Designing an antibody Fv against a ChsH2 OB-fold protein

The target is a ChsH2 C-terminal OB-fold domain-containing protein from Alphaproteobacteria, or possibly one domain of it.

Target sequence: MHPEQDYLAFLTEGRFMLQRAQGSGTYVFHPRVAAPGTGESDLEWVEASGDGVVYSTTVVRNKPPAEDYNVALIDLAEGVRMMGRVVGMDPAAVAIGMKVKAQVGEIDGKPAVLFTRVGA

The site spans strands carrying Thr58, Val71, Leu73 and Met83, loops carrying His30 and Asp108, and a helix near the N-terminus that includes Glu4 and Gln5.

Starting Fv: VH: QVQLVQSGAEVKKPGASVKVSCKASGYTFAKNFINWVRQAPGQGLEWMGWIFPALGFANYAQKVQGRVTMTADTSTSTAYMDLRSLRSDDTAVYYCARILGFIRNEDDYDEDVWGQGTTVTVSS VL: DIVMTQTPLSLSVTPGQPASISCKSSQSLSFFLFPTQYYWYLQKPGQPPQLLIYEVSNRFSGVPDRFSGSGSGTDFTLKISRVEAEDVGIYYCMQLSYSSGTFGQGTKVEIK

Computed backbone of the complex, before any changes:
């Protein structure tokens, strides 16, 4: 079982997937072989809704020519929290409580989940 | 000068907890990961987890998941690693480290810095 | 979990001769928010580890040019073109990612 490789393979297909414990229905992130806390090993892959809310946010500032970017904690509708990058807006304008939607994009030419503000 | 200074040695009994502190200076503490690494006597290095202080977010190694909590106080630039339900095989030197290249920011002056280590001895 | 496997676990090298250490990861690069990073560290007795190579092949500031790193996919190599007495210690490869970190078992390098 290679949960991290499976997750990356889904991203390469354009799919943002989460694991869910079949017994409890609890979602899990990051990819792993067993649910934290309960030890459940019957995890299944489920397509994420992509709906989230910014829980906390910061700007990573860089020396030119590298650009500044946002790093945030995102509360997903499925009840898990993940670290993410909000794009398509000024990184400093990302605010706690902002509604965001996930999409599969790229960071440095690699597939990644990115978040954009809903209603922009 | 970038520095990580750790709390002093600890002797504990099985079943107790230990909390090791790591005080940072000379860089922007909040926006750089702190990693925790331990080394049992005569053994190799074992990664325990990291924390990103600005977001208060941590990930832990599977082996210690459930027994460890990593926290950070950005107002004092201090990271903490709390290991519970200690066993004799938790006897080790515990390091905190700012490892180069994990997040790049304006403070990233190509620094890789390790604390001096904290010896934790668990014996009955 | 990602496993990093070092070979050999021990080297005895005549001063001035080359040395090579191999590290294999159990899976290739992953990327959740930032790429998995690969490092080489040297630990001398009684000291914390010190960085030699980051991002597979970049020498850390102050590291002599006799040290070089290379690799791709799952296979990584540290080379020392001419081993000196100060190079004695235990060498570790390391991967570090969003989800995990792993050191290799270590390679003890000694002068013969």
């Amino acid at each position: 079982m290679h949960p991290e490789q499976d997750y990356l393979a889904f991203l390469t297909e354009g799919r943002f997937m989460l694991q869910r414990a079949q017994g409890s229905g609890t979602y899990v992130f990051h990819p792993r072989v067993a649910a934290p806390g309960t030890g459940e090993s019957d995890l299944e892959w489920v397509e994420a809704s992509g709906d989230g809310v910014v829980y906390s946010t910061t700007v990573v500032r860089n020396k030119p020519p590298a650009e500044d970017y946002n790093v945030a904690l995102i509360d997903l509708a499925e009840g898990v929290r993940m670290m993410g990058r909000v794009v398509g807006m000024d990184p400093a304008a990302v605010a706690i409580g902002m509604k965001v939607k996930a999409q599969v994009g790229e960071i440095d030419g690699k597939p990644a989940v990115l978040f954009t503000r809903v209603g922009a | 000068q970038v520095q990580l200074v750790q709390s002093g040695a600890e002797v504990k009994k099985p079943g107790a907890s230990v909390k090791v502190s790591c005080k940072a200076s000379g860089y922007t503490f909040a926006k750089n990961f702190i990693n925790w690494v331990r080394q049992a006597p005569g053994q190799g290095l074992e990664w325990m987890g990291w924390i990103f202080p600005a977001l208060g977010f941590a990930n832990y190694a599977q082996k210690v998941q459930g027994r460890v909590t990593m926290t950070a106080d950005t107002s004092t630039s201090t990271a903490y690693m709390d290991l519970r339900s200690l066993r004799s095989d938790d006897t080790a030197v515990y390091y905190c480290a700012r490892i180069l290249g994990f997040i790049r920011n304006e403070d990233d002056y190509d620094e890789d810095v390790w604390g001096q280590g904290t010896t934790v001895t668990v014996s009955s | 979990d990602i496993v990093m496997t070092q070979t050999p676990l021990s080297l005895s090298v005549t001063p001035g001769q080359p040395a090579s250490i191999s590290c294999k990861s159990s899976q290739s690069l992953s990327f959740f928010l930032f790429p998995t990073q690969y490092y080489w560290y040297l630990q001398k007795p009684g000291q914390p580890p010190q960085l030699l190579i980051y991002e597979v092949s970049n020498r850390f500031s102050g590291v002599p040019d006799r040290f070089s790193g290379s690799g791709s996919g799952t296979d990584f190599t540290l080379k020392i073109s001419r081993v000196e007495a100060e190079d004695v210690g235990i060498y570790y490869c390391m991967q570090l990612s969003y989800s995990s970190g792993t050191f290799g078992q270590g390679t003890k390098v000694e002068i013969k």

Numbering is sequential along each chain. Binder residues are marked heavy-chain or light-chain, and all others belong to the target. Every structure and outcome here is computed rather than measured. Each candidate is made from the current lead, the best design so far, and compared with it.

How does combining heavy-chain Phe52Val with light-chain Ser100Thr change affinity for the target?

Result: It is predicted to lower it sharply. Heavy-chain Phe52, in CDR-H2, lies against target Thr58 and Met83, while light-chain Ser100 has no stable contact. The candidate cannot be placed reliably on the target. Valine may be too small to replace the ring, but the two swaps are not separated.

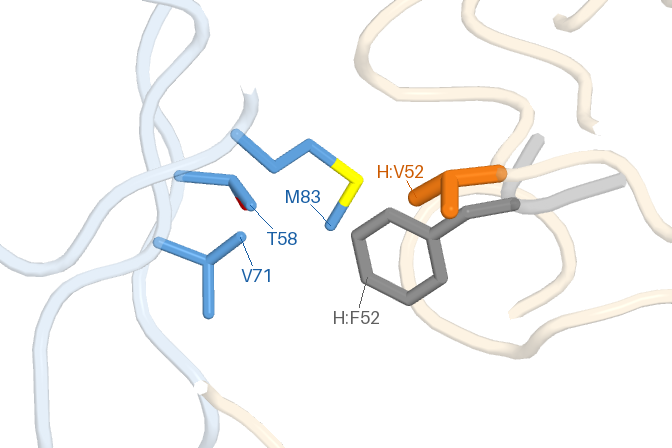
Heavy-chain Phe52Val, with the old side chain in gray, the new one in orange, and target Thr58, Val71 and Met83 in blue. Dashes in these pictures mark polar contacts in a single prediction; the discussion ignores those that don't recur across predictions.

Would you estimate that heavy-chain Phe52Leu and Leu55Val, with light-chain Phe32Val, improve, impair or maintain binding?

Result: They are expected to impair it severely, and no dependable bound structure emerges. In the current lead, heavy-chain Leu55 covers target Ser56 to Thr58 and Val71 to Leu73, and light-chain Phe32 meets target Tyr7 and Pro31. All three swaps shrink hydrophobic side chains at the interface, which may leave too little surface buried.

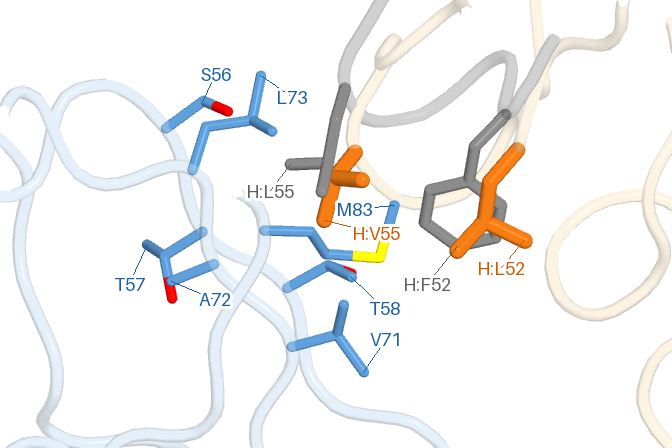
Heavy-chain Leu55Val and Phe52Leu, with target Ser56 to Thr58, Val71 to Leu73 and Met83.

Does light-chain Leu29Val leave binding intact?

Result: Yes, and it is predicted to improve it. This CDR-L1 leucine only grazes target Leu8, and the shorter valine makes no lasting contact, so the contacts do not explain the gain. The candidate becomes the current lead.

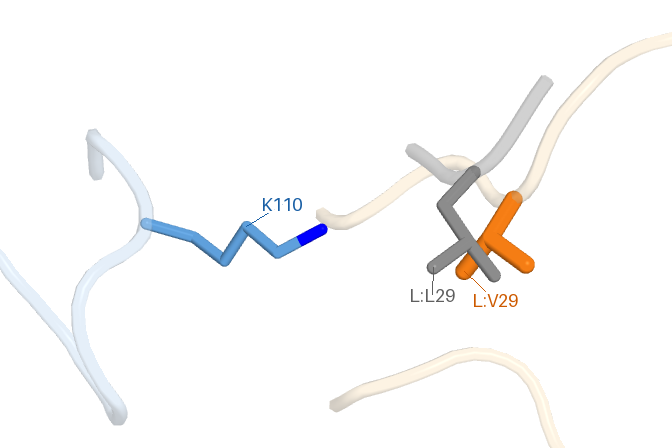
Light-chain Leu29Val, with target Lys110.

How does pairing heavy-chain Leu55Ile with light-chain Tyr98Trp change affinity?

Result: Computed affinity drops steeply. Light-chain Tyr98, in CDR-L3, rests against target Phe29, His30 and Met83 and hydrogen bonds to the Met83 backbone. Tryptophan is bulkier and lacks the hydroxyl, while isoleucine moves the branch of heavy-chain residue 55 closer to its backbone. Either could spoil a close fit, but the candidate has no reliable placement to show which.

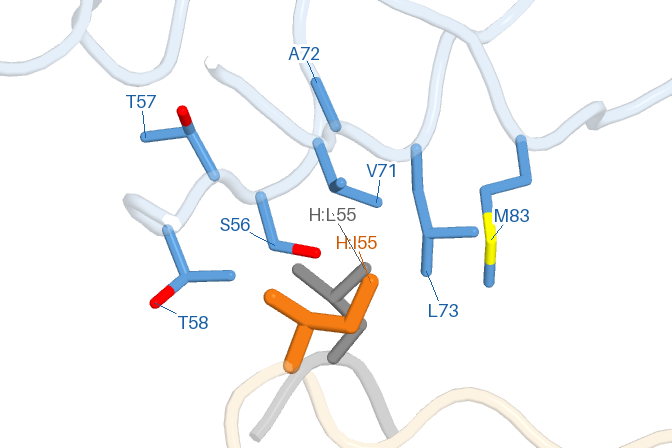
Heavy-chain Leu55Ile, with target Ser56 to Thr58, Val71 to Leu73 and Met83.

Are heavy-chain Phe57Ile and Ile103Val, with light-chain Leu33Arg, likely to improve, impair or maintain binding?

Result: They are predicted to impair it greatly, leaving the binding position uncertain. In the current lead, heavy-chain Phe57 contacts target Leu73 and Met83, heavy-chain Ile103 brushes Val60 and Tyr69, and light-chain Leu33 sits on Met83 and Gly84. Removing a ring and adding a charge around Met83 plausibly disrupts a nonpolar patch, though no single swap can be blamed.

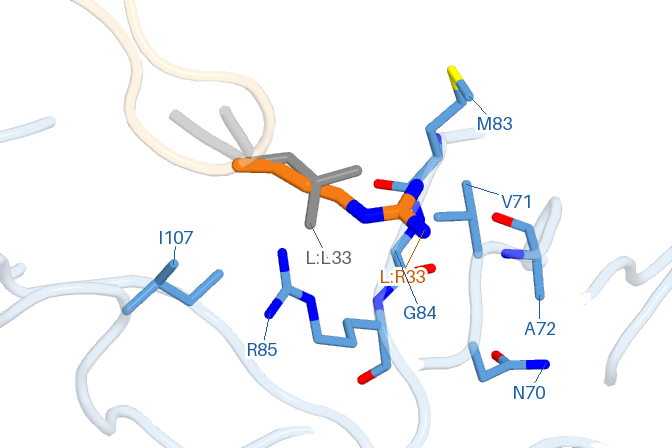
Light-chain Leu33Arg laid onto the earlier design's pose, with target residues including Met83, Gly84, Arg85 and Ile107.

Do heavy-chain Arg104Lys and light-chain Ser28Pro leave binding intact?

Result: Yes, and predicted binding improves greatly. The proline settles against target Gln5, which serine only skimmed. The lysine, in CDR-H3, keeps arginine's charge and its faint contact with target Val60 and Asn62, and also brushes Arg61 and Tyr69. Elsewhere, heavy-chain Leu55 gains a backbone hydrogen bond to Ser56 but leaves Leu73, and light-chain Phe32 reaches Phe29. The credit cannot be divided, and both swaps enter the current lead.

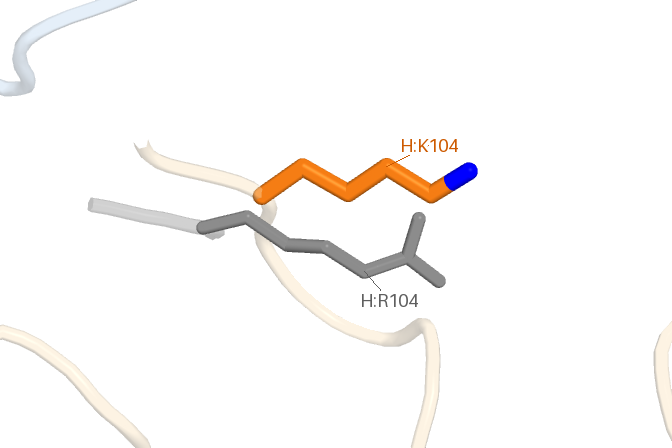
Heavy-chain Arg104Lys, with no target residue near enough to be drawn.

How do heavy-chain Phe52His and Asn59Asp change affinity?

Result: They are expected to lower it substantially. Aspartate keeps asparagine's hydrogen bond to target His30, but histidine loses Met83 and scarcely reaches Thr58. Heavy-chain Trp50 and Leu55 also leave Met83, and heavy-chain Ala54 leaves Thr58, although light-chain Phe32 gains Leu8. A smaller, polar ring seems a poor match for this patch, and the added negative charge may contribute too.

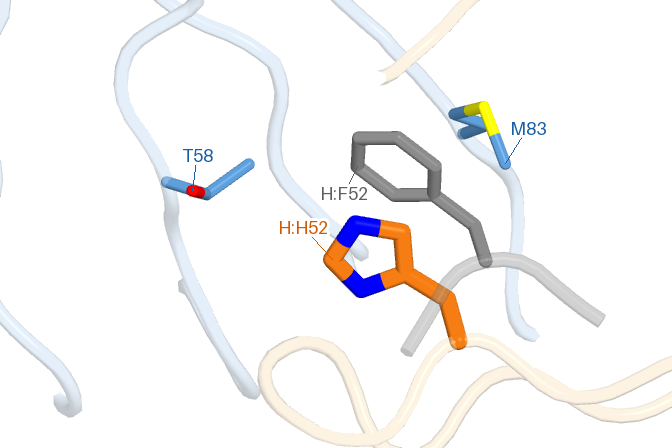
Heavy-chain Phe52His, with target Thr58 and Met83.

Would you expect light-chain Pro28Ser, Phe32Gly and Thr36Pro to improve, impair or maintain binding?

Result: They are predicted to improve it. Light-chain residue 32 gives up ring contacts with target Glu4, Tyr7, Phe29 and Pro31 and forms a backbone-to-backbone hydrogen bond with Pro111. The restored serine only skims Gln5, and light-chain residue 36 has no stable contact before or after. Heavy-chain Lys31 now lies against Thr58 and hydrogen bonds to it. Heavy-chain Leu55 regains Leu73 but loses Met83 and its bond to Ser56, and light-chain Phe31 leaves Lys110.

Flexible glycine and rigid proline may let CDR-L1 settle differently, though none of the swaps is tested alone. All three pass into the current lead.

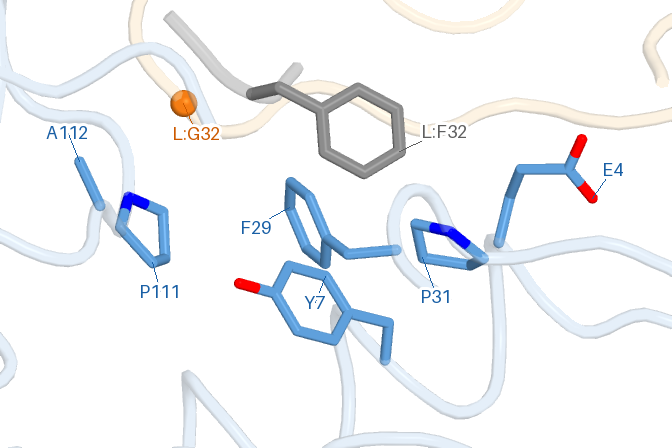
Light-chain Phe32Gly, with target Glu4, Tyr7, Phe29, Pro31, Pro111 and Ala112.

Does heavy-chain Leu55Val alone leave binding intact?

Result: No, modelled binding is much weaker. Valine keeps target Ser56, Thr57 and Leu73 and adds a backbone hydrogen bond to Ser56, but no longer covers Thr58, Val71 or Ala72. Heavy-chain Lys31 loses Thr58 and sits near the similarly charged Arg61, and heavy-chain Lys104 loses a salt bridge to Asp108. Leucine's reach appears to matter for spanning both strands.

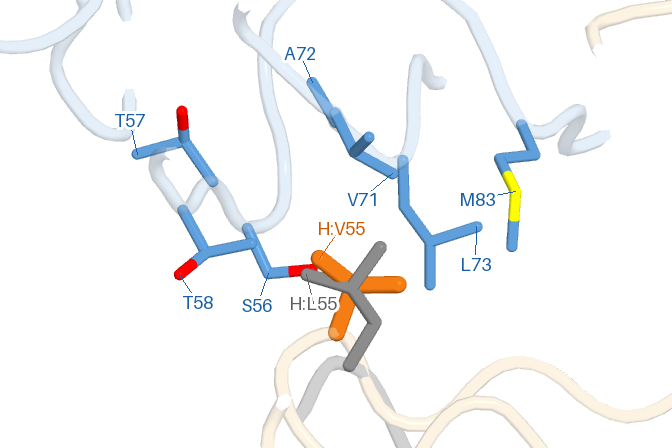
Heavy-chain Leu55Val, with target Ser56 to Thr58, Val71 to Leu73 and Met83.

How does light-chain Leu33His change affinity?

Result: It is predicted to lower it sharply. Leucine contacts target Met83, Gly84, Arg85 and Ile107, whereas histidine keeps only Gly84. Farther off, heavy-chain Gln65 leaves Pro36 and heavy-chain Ile103 leaves Val60. A flat, polar ring probably suits this spot less than an aliphatic chain, consistent with the earlier candidate carrying arginine here.

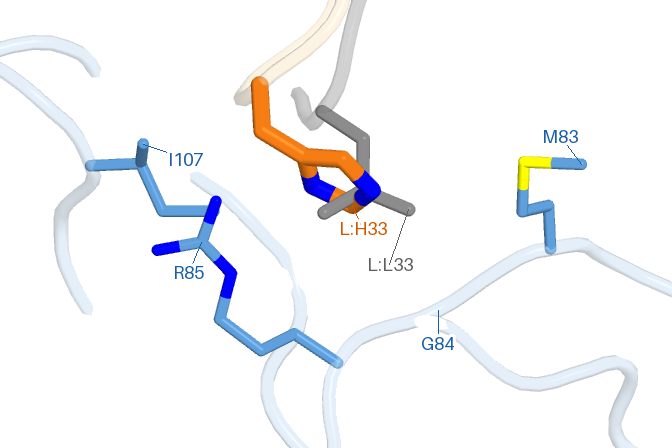
Light-chain Leu33His, with target Met83, Gly84, Arg85 and Ile107.

Is light-chain Tyr98Phe likely to improve, impair or maintain binding?

Result: It is expected to impair it severely. The ring still meets target His30 and Met83, but the Phe29 contact and the hydrogen bond to the Met83 backbone disappear. Heavy-chain Trp50 also leaves Met83, and light-chain Gln27 and Ser30 lose packing against Glu4 and Lys110, respectively. Only a hydroxyl is removed, which suggests that its bond helps position the surrounding interface.

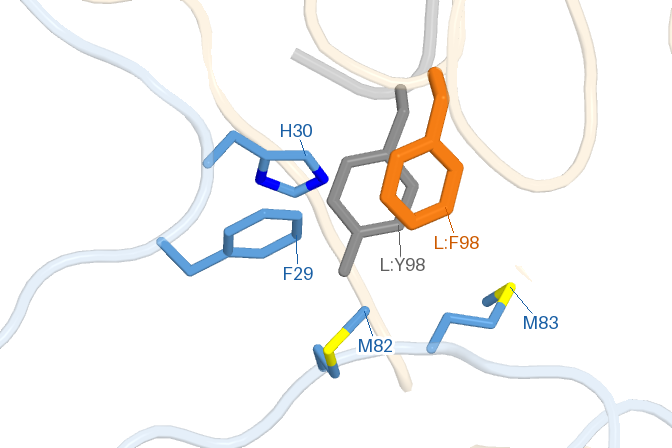
Light-chain Tyr98Phe, with target Phe29, His30, Met82 and Met83.

Does heavy-chain Lys104Phe leave binding intact?

Result: No, predicted binding is far weaker. In the current lead, the lysine forms a salt bridge with target Asp108 and a backbone hydrogen bond to Tyr69. Phenylalanine trades these for nonpolar contact with Val60 and Val71, while heavy-chain Lys31 loses Thr58 and heavy-chain Trp50 loses Met83. The new hydrophobic contact apparently cannot repay those losses.

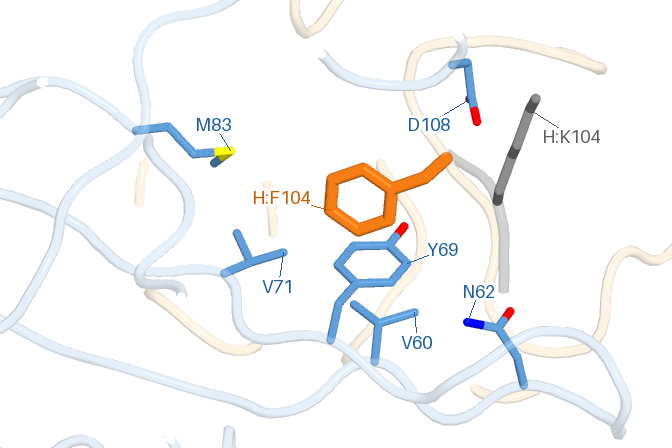
Heavy-chain Lys104Phe, with target residues including Val60, Tyr69, Val71 and Asp108.

How do heavy-chain Asn105Gln and light-chain Gln27Lys change affinity?

Result: Computed affinity falls a long way. Light-chain Gln27 lies against target His2, Glu4 and Gln5, hydrogen bonding to Glu4 and the Gln5 backbone. Lysine retains only contact with Gln5, despite having a charge opposite to that of Glu4. Heavy-chain residue 105 goes from brushing target Val60 through Lys63 to resting on Val60, while heavy-chain Lys31 and Lys104 lose their bonds to Thr58 and Tyr69. Lost hydrogen bonds are a plausible cause, and either swap may be responsible.

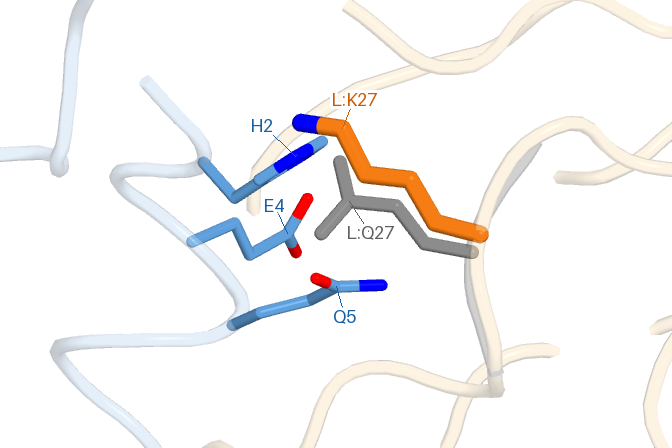
Light-chain Gln27Lys, with target His2, Glu4 and Gln5.

Would you estimate that heavy-chain Ile103Val and light-chain Phe34Met improve, impair or maintain binding?

Result: They are predicted to impair it greatly. The isoleucine contacts target Val60 and the phenylalanine contacts Met83, but neither replacement stays in touch with the target. Heavy-chain Trp50 leaves Met83 as well. Both swaps preserve hydrophobic character, so size and shape probably matter at one or both positions.

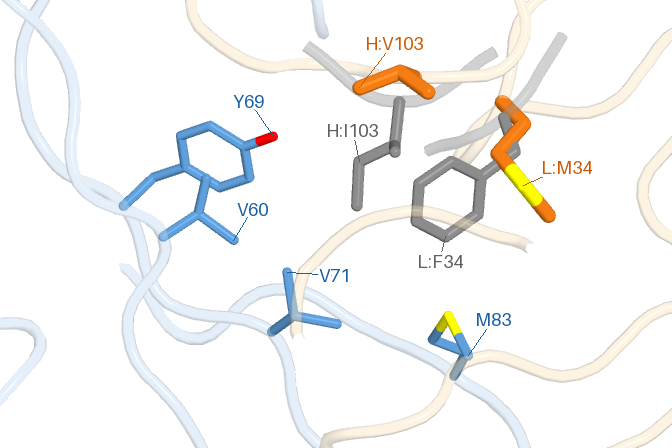
Heavy-chain Ile103Val and light-chain Phe34Met, with target Val60, Tyr69, Val71 and Met83.

Do heavy-chain Leu55Phe and light-chain Leu33Trp leave binding intact?

Result: No, they weaken modelled binding. Phenylalanine keeps the leucine's strand contacts and adds target Met83. Tryptophan keeps Met83 and Ile107 and gains Val71, but loses Gly84 and Arg85. Heavy-chain Lys31 and Ala54 no longer lie against Thr58, nor heavy-chain Ile103 against Val60. The larger rings may suit the nonpolar surface while pushing other residues away from it.

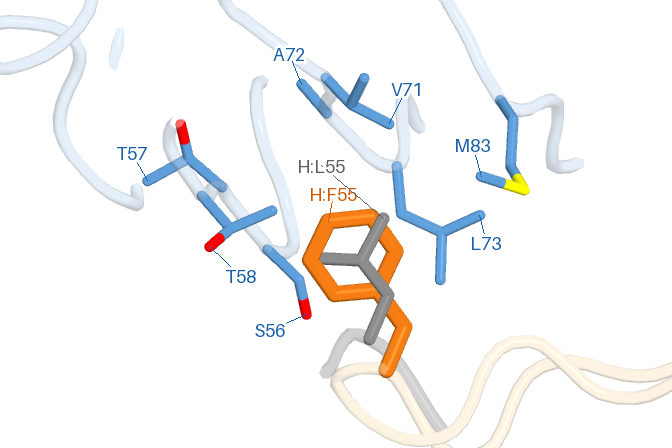
Heavy-chain Leu55Phe, with target Ser56 to Thr58, Val71 to Leu73 and Met83.

How does heavy-chain Lys104Tyr, with light-chain Val29Gly and Phe34Leu, change affinity?

Result: The combination is expected to lower it sharply. Tyrosine rests on target Asn62 without lysine's links to Asp108 and Tyr69. Light-chain Val29 contacts Glu4, Gln5 and Leu8 in the current lead, whereas glycine merely grazes Leu8. Light-chain residue 34 loses Met83, and heavy-chain Lys31 loses Thr58 and lies near the positive Arg61. Each swap removes an interaction, so the cost may be shared.

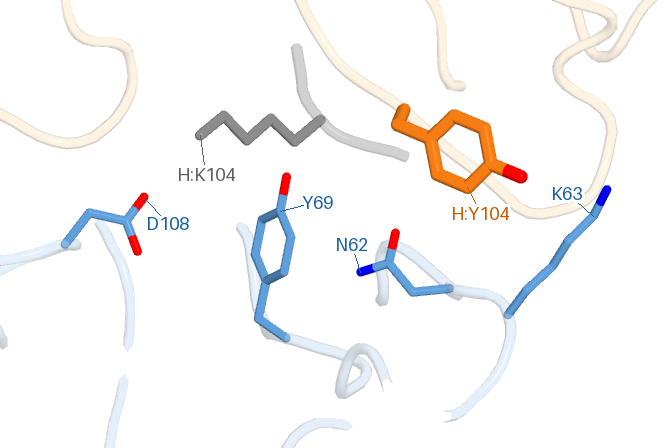
Heavy-chain Lys104Tyr, with target Asn62, Lys63, Tyr69 and Asp108.

The best design overall carries heavy-chain Arg104Lys and light-chain Leu29Val, Phe32Gly and Thr36Pro, with light-chain residue 28 back at serine. It is predicted to bind far better than the starting Fv, and its interface is modelled with confidence.

Final Fv: VH: QVQLVQSGAEVKKPGASVKVSCKASGYTFAKNFINWVRQAPGQGLEWMGWIFPALGFANYAQKVQGRVTMTADTSTSTAYMDLRSLRSDDTAVYYCARILGFIKNEDDYDEDVWGQGTTVTVSS VL: DIVMTQTPLSLSVTPGQPASISCKSSQSVSFGLFPPQYYWYLQKPGQPPQLLIYEVSNRFSGVPDRFSGSGSGTDFTLKISRVEAEDVGIYYCMQLSYSSGTFGQGTKVEIK

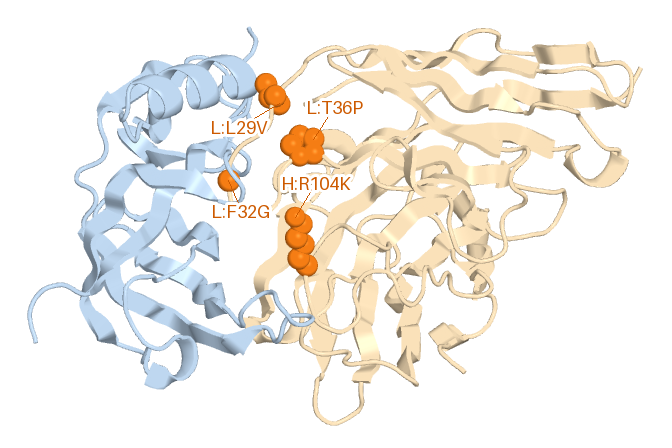
The whole final complex, with the target in pale blue, the binder in pale orange and side chains that differ from the start as orange spheres.

The predictions favor a close-fitting hydrophobic cluster around target Met83, supplied by heavy-chain Phe33, Trp50, Phe52 and Phe57 and light-chain Leu33, Phe34 and Tyr98. Single swaps give the clearest guidance. They favor leucine at heavy-chain 55 to span the strands, leucine at light-chain 33 to reach Met83 and Ile107, tyrosine at light-chain 98 to bond to the Met83 backbone, and lysine at heavy-chain 104 to pair with target Asp108.

Combined swaps suggest, less firmly, keeping phenylalanine at heavy-chain 52 and light-chain 34, isoleucine at heavy-chain 103, and a hydrogen-bonding glutamine at light-chain 27. They also favor a CDR-L1 in which light-chain Val29 meets the target helix and light-chain Gly32 bonds to the Pro111 backbone. The predictions argue against polar or charged replacements in the hydrophobic cluster, shortening or enlarging the two key leucines, and trading the Asp108 salt bridge for an aromatic contact.